# Fitting a minibinder to an ArsR/SmtB regulator

The binder covers a largely helical surface of an ArsR/SmtB family metalloregulator from Lacrimispora, where hydrophobic side chains lie within a charged rim.

Target: MIKQNVMKAIADDNRLKIIEMLLRQKLCVRALSKRLGISEPATSQHIKVLKEADLLIGKKIKHHIHYEVNRELLHELAQFIENLALTDRTINTENSDSTCQNKGSCKCGCQSTNETEVE

Starting 64-residue minibinder: MNDDFDLNDPEDLRMLFAASYLIAIERPGDPRAREIFREIARRAAEKGALSESMLRMADEFLNS

Folding the sequences together gives this model.
């Protein structure tokens, strides 16, 4: 299950860009700061929020910390988004009605035939 | 499902925008991930939930 703190952590302009960059390559704070155009302390604060949400994994190499994205958490996020799209019709279609559950002659783009459990 | 998300709430739409964007860029060959992101981004933009930076990210990704 995805927690609200994960969703809040990624819903920031700078933090979203940080994750996007780290999906492409591992970067340290200094490299991230330069790409974002903000200070290293501000970048470190964003990284702290992402780490507290378990979105980043840091490894200390000598006197630098390199960050990478927690791919297992991204997998859970993908499942959440796909399930939301399949079960919450407000994302896939406009809210036409709540009776589009294999009712046959529904015109909302749902299937209109075949009760799958005839027995 | 997570009942904490309100698709009429700009903050929730911004969260869903960010989540669907990350999935779409991680899976660039997945048309389903792209279409889910497109619809969420469209709704978030209509509700005024996206910053100028987020609008640019969406435009660049969806036109690539």
């Amino acid at each position: 299950m995805i927690k609200q703190n994960v969703m809040k952590a990624i819903a920031d302009d700078n933090r979203l860009k940080i994750i996007e960059m780290l999906l492409r390559q591992k970067l340290c704070v200094r490299a991230l700061s330069k790409r974002l155009g903000i200070s290293e302390p501000a970048t470190s604060q964003h990284i702290k929020v992402l780490k507290e949400a378990d979105l980043l994994i840091g490894k200390k190499i000598k006197h630098h910390i390199h960050y990478e994205v927690n791919r297992e958490l991204l997998h859970e996020l993908a499942q959440f988004i796909e399930n939301l799209a399949l079960t919450d019709r407000t994302i896939n279609t406009e809210n036409s009605d709540s009776t589009c559950q294999n009712k046959g002659s529904c015109k909302c783009g749902c299937q209109s035939t075949n009760e799958t459990e005839v027995e | 499902m997570n009942d904490d998300f309100d698709l009429n709430d700009p903050e929730d739409l911004r969260m869903l925008f960010a989540a669907s964007y990350l999935i779409a860029i991680e899976r660039p060959g997945d048309p389903r991930a792209r279409e889910i992101f497109r619809e969420i981004a469209r709704r978030a933009a209509e509700k005024g939930a996206l910053s100028e930076s987020m609008l640019r990210m969406a435009d660049e990704f969806l036109n690539s």

Binder helix 1 crosses target M7, I10, L16, L77 and I81, with helices 2 and 3 on either flank. All structures and binding outcomes here come from prediction, not measurement. Each design alters the running best, initially the starting binder, and replacements carry forward only where stated.

## The ends and flanks of helix 1

Following I23W+R27I, the binder is predicted to bind about as tightly as the running best. On helix 1, tryptophan trades target L77 for I81 and E82, while the following loop loses its salt bridge to E82. These effects may cancel.

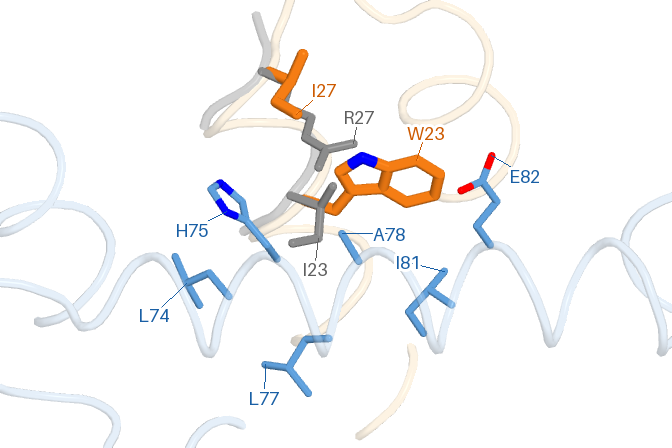
I23W+R27I near target L77, I81 and E82, with old side chains gray, new ones orange and target residues blue. These views use one predicted model apiece and draw its polar contacts as dashes; only those that persist from model to model count as bonds in the text.

Carrying D3L+S53T, the binder is predicted to bind better and becomes the running best. In the N-terminal loop, leucine reaches target K3, Q4 and F80, where aspartate had no lasting contact. On helix 3, threonine exchanges a hydrogen bond to target K17 for packing against D13. Either added nonpolar surface could help.

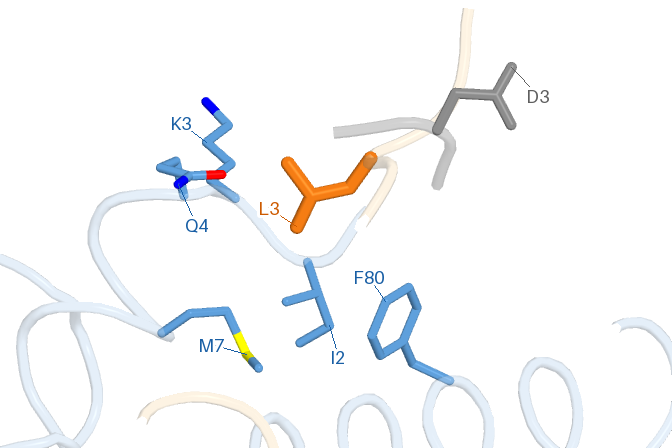
D3L near target K3, Q4 and F80, with the old binder laid onto the new pose.

With Y21R+R32L+M54R included, the binder is expected to fall far short of the running best. Binder R21 forms a salt bridge with target E20 but abandons L16; R54 pairs with target D13, and L32 meets target E82. The new charge pairs may not repay the lost hydrophobic packing.

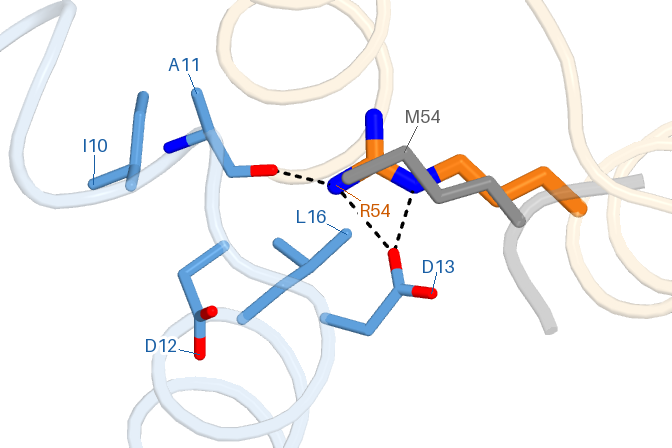
M54R beside target A11, D12 and D13.

Per the model, I25E+I36L+E39P probably lowers affinity. Binder E25 gives up target L23 and pairs with R24, but sits near negatively charged E20. On helix 2, L36 trades target A85 for I81, and P39 loses target I91. Charge repulsion or proline's disruption of the helix could be responsible.

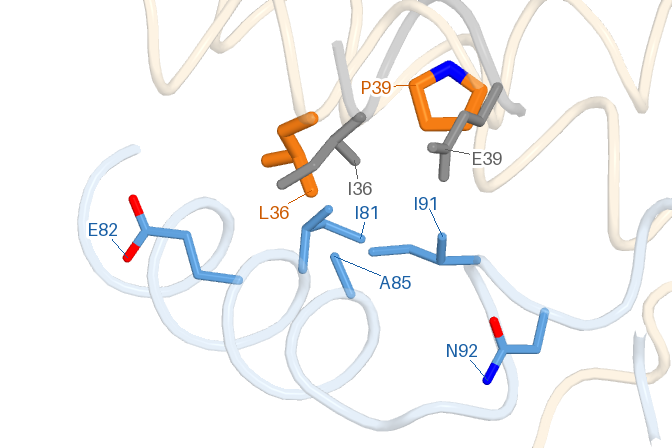
I36L+E39P near target I81, A85 and I91.

In prediction, the M15H+E26M+R43G variant performs worse than the running best. Histidine keeps methionine's contacts with target M7, K8 and A11, but is more polar. Binder M26 forfeits the salt bridge to target R71, and glycine may loosen helix 2.

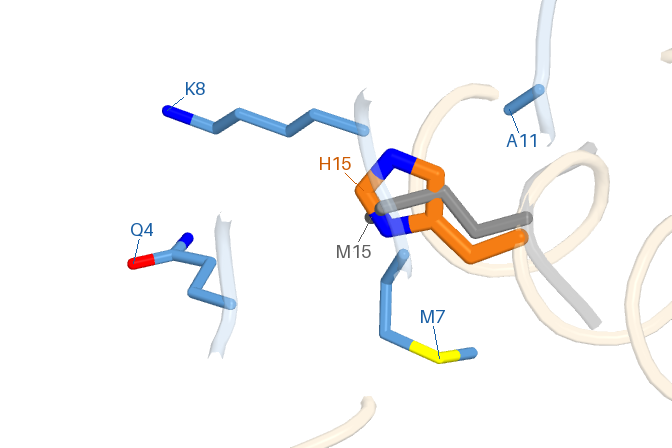
M15H against target M7, K8 and A11.

The F5A+T53N variant shows reduced predicted binding. The loop's phenylalanine covers target M7 and F80, whereas alanine meets only L84. Binder N53 gains a hydrogen bond to target D13, which may not make up for the missing ring.

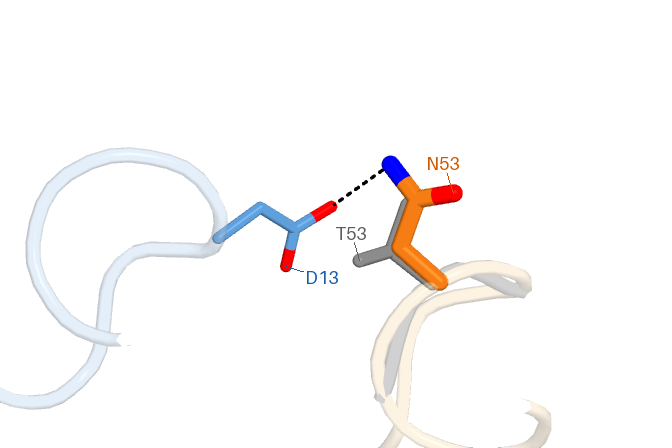
T53N beside target D13, with the old binder superimposed on the new pose.

## The central helical face

Following I23V+I25V, the binder is expected to match the running best. Binder V23 keeps target L77 and A78 but releases L74, while V25 loses target L23 and only grazes E20 and R24. This end of helix 1 seems to tolerate smaller hydrophobic side chains.

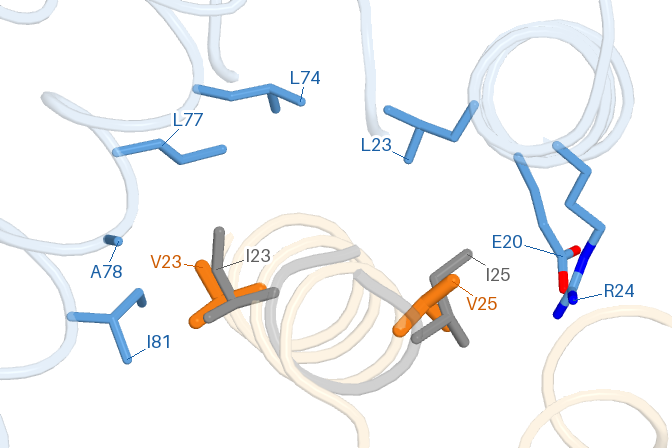
I23V+I25V near target E20, L23, L77 and A78.

Carrying M15F+Y21F+L22Q, the binder is predicted to bind far worse. It cannot be placed reliably, so no new contacts explain the result. Binder L22 ordinarily nestles against target I10, L16 and I19, making polar glutamine a plausible culprit, though it is not tested alone.

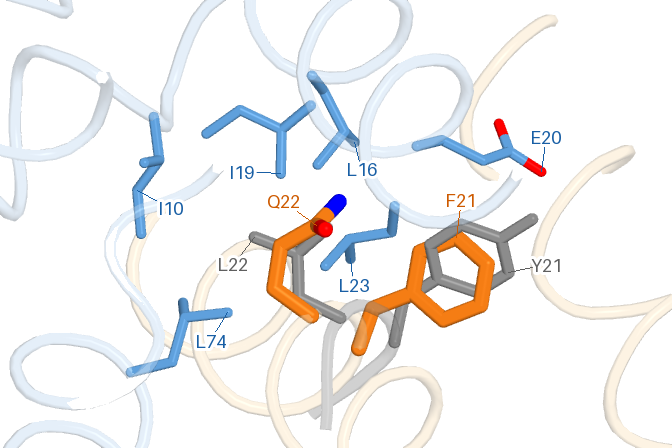
Y21F+L22Q with target I10, L16, I19 and E20.

With L3N+A19V+S20Y included, the binder is expected to underperform the running best. Asparagine drops the loop leucine's contacts, V19 loses target L77, and Y20 extends onto target I81 and E82. Binder M15, I23 and E26 also shed contacts, suggesting that extra bulk shifts helix 1.

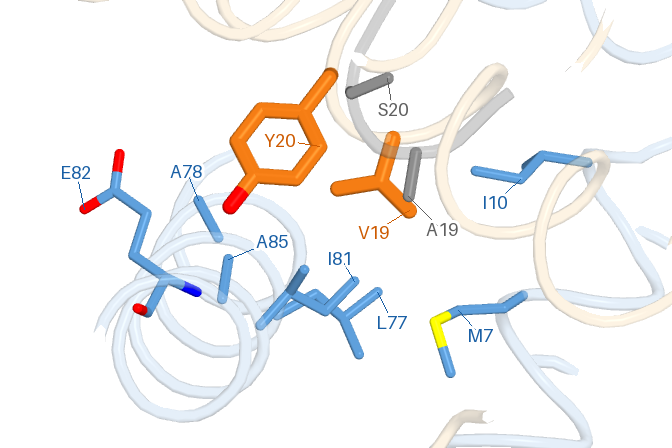
A19V+S20Y facing target M7, L77, I81 and E82.

Per the model, L16V+L22F+I36N probably lowers affinity sharply. Valine retains target L84, but F22 leaves target I10 and L16 for L74 and L77. Binder N36 keeps only target A85. The ring may fit leucine's niche poorly, and asparagine may weaken helix 2 packing.

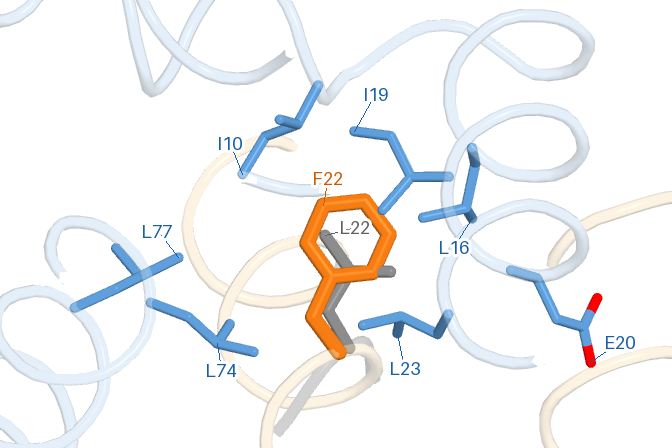
L22F among target I10, L16, I19, L74 and L77.

## Outer contacts and the helix 1 alanines

In prediction, the L7F+E60R variant performs on par with the running best. The loop's new phenylalanine adds target L84 and D88 to I91, and R60 on helix 3 gains a salt bridge to target E20. These peripheral additions bring no evident benefit.

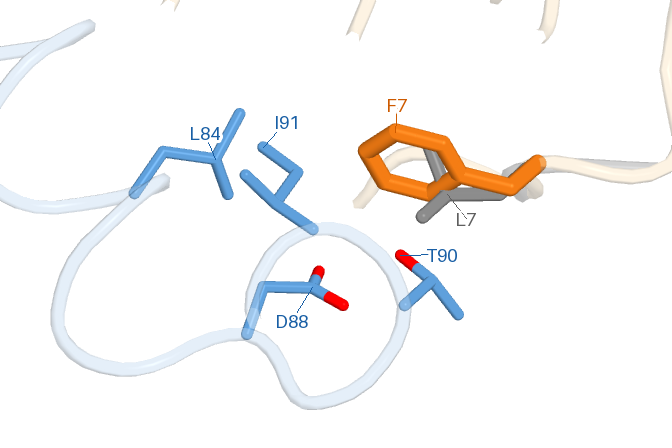
L7F near target L84, D88 and I91.

The A18V+I36Y+T53N variant shows greatly reduced predicted binding. Its placement is too uncertain for contacts to be read. Beforehand, binder A18 sits against target I10 and L16, and I36 against target E82 and A85; enlarging either could crowd the interface.

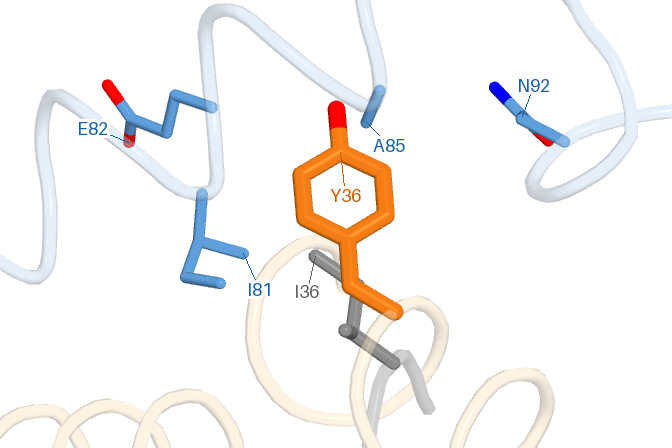
I36Y with target I81, E82 and A85.

Following R32K+E46S+T53V, modelled binding stays about level. Neither helix 2 position holds the target firmly before or after. Valine, similar in shape to threonine, still rests on target D13, so the hydroxyl appears dispensable.

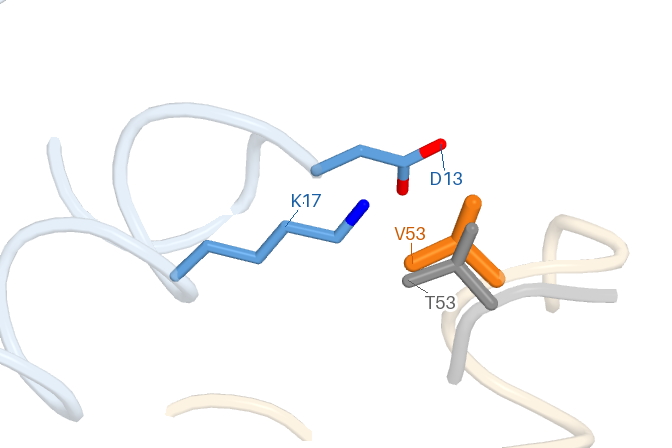
T53V beside target D13 and K17.

Carrying L3A+L7I+E46R, the binder is predicted to bind like the running best. Alanine lets go of target K3, Q4 and F80, isoleucine meets T90 instead of I91, and arginine brushes N95. The packing of binder L3 thus seems nonessential.

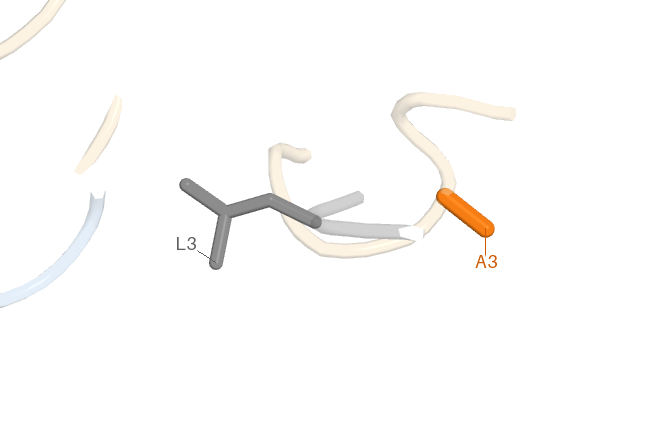
L3A, with the old binder overlaid on the new pose.

With A19E+E26Q+R43K included, the binder is expected to trail far behind the running best. Binder E19 keeps alanine's hydrophobic neighbours, target M7, L77 and I81, probably burying a charge without a partner. Glutamine also loses the salt bridge to target R71, while lysine stays marginal.

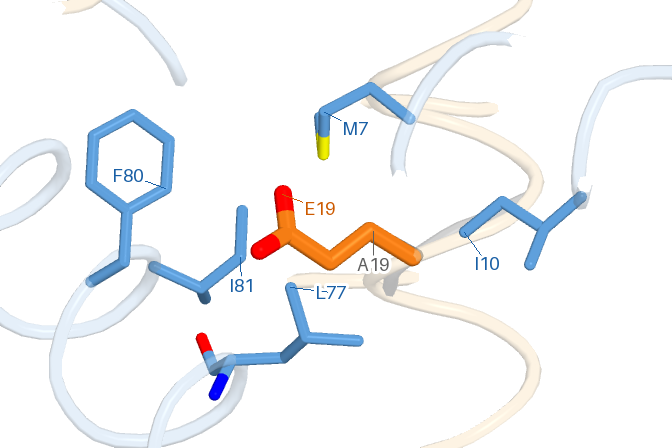
A19E among target M7, L77 and I81.

## The interface edges and helix 3

Per the model, M1S+Y21F+I23V probably boosts affinity, and this design becomes the running best. Phenylalanine keeps target L16 and E20 without tyrosine's hydrogen bond, valine again releases target L74, and serine skims target M1. Binder L16 and S20 gain packing on target F80 and I81, and binder R43 pairs with target D88. Helix 1 may seat better, but no single replacement can take the credit.

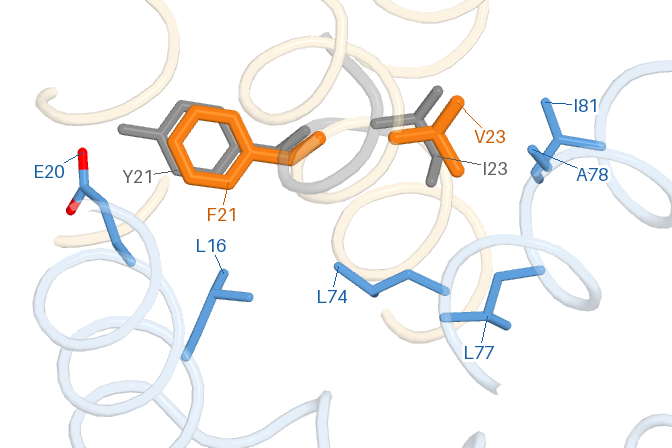
Y21F+I23V near target L16, E20, L77 and A78.

In prediction, the L3S+E35Q variant performs on par with the running best. Serine loses target Q4, which binder F5 picks up, and Q35 on helix 2 scarcely reaches target N92. The loop again appears adaptable.

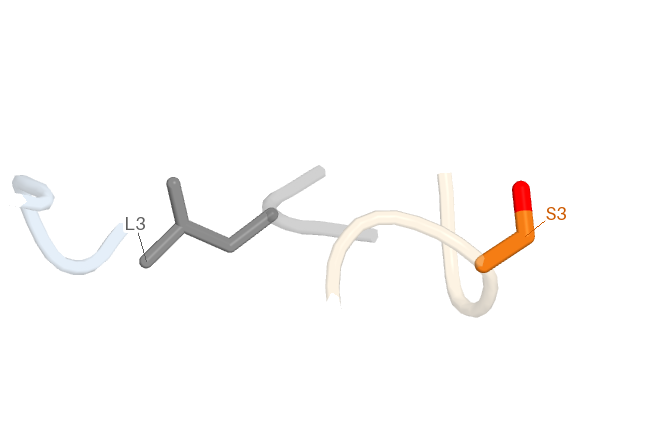
L3S, with the old binder laid onto the new pose.

The L3D+M57R variant shows reduced predicted binding. Aspartate loses target Q4. On helix 3, arginine gives up methionine's contact with target L16 and pairs with E20, but lies beside positively charged K17. Repulsion and lost packing may outweigh the salt bridge.

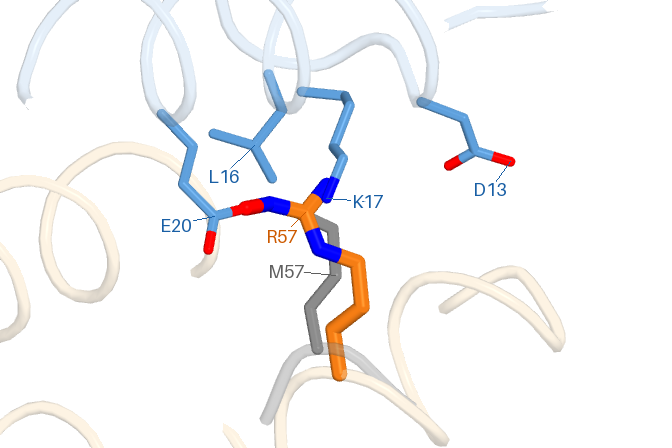
M57R near target L16, K17 and E20.

Following T53R+M54R, the binder is predicted to bind less tightly. Binder R53 loses threonine's packing on target D13 and K17. Binder R54 replaces packing on target A11, D12 and L16 with a hydrogen bond to the A11 backbone and a salt bridge to D13. Polar contacts again seem a poor substitute.

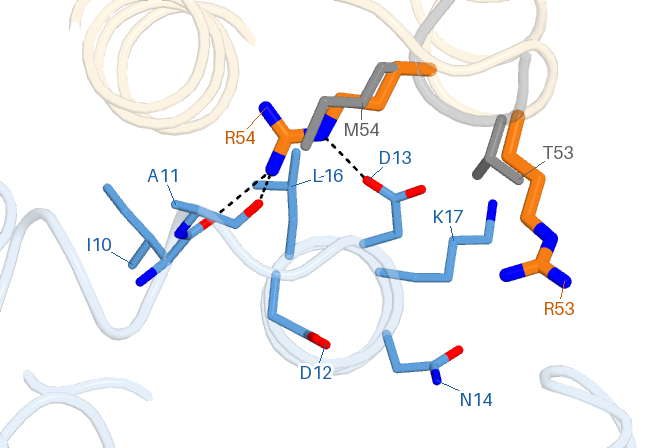
T53R+M54R near target A11, D13, L16 and K17.

## The whole interface

The overall best design carries M1S+D3L+Y21F+I23V+S53T. It has a confidently modelled interface and is predicted to bind better than the start.

Final sequence: SNLDFDLNDPEDLRMLFAASFLVAIERPGDPRAREIFREIARRAAEKGALSETMLRMADEFLNS

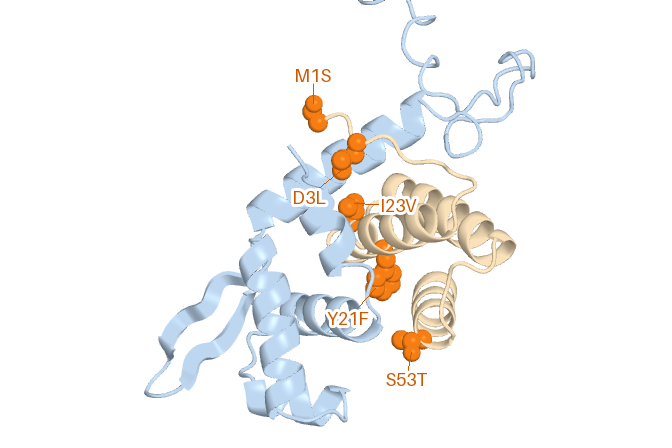
The final complex, with the target pale blue, the binder pale orange and replaced side chains as orange spheres.

Because replacements come in groups, preferences at single positions remain inferences. The predictions favor a closely fitting hydrophobic helix 1: small alanines at binder positions 18 and 19, methionine at 15, leucine at 22 against target I10, L16 and I19, and an aromatic ring at 21. Valine suffices at 23.

Around this core, they favor keeping binder F5 on target M7 and F80, I36 on target I81 and A85, M54 and M57 on target L16, and E26 paired with target R71. Binder position 53 accepts threonine or valine, and loop positions 3 and 7 tolerate some variety. The predictions argue against bulk or charge at the central alanines, a polar or aromatic residue at 22, and arginines that gain salt bridges at the cost of covering target L16.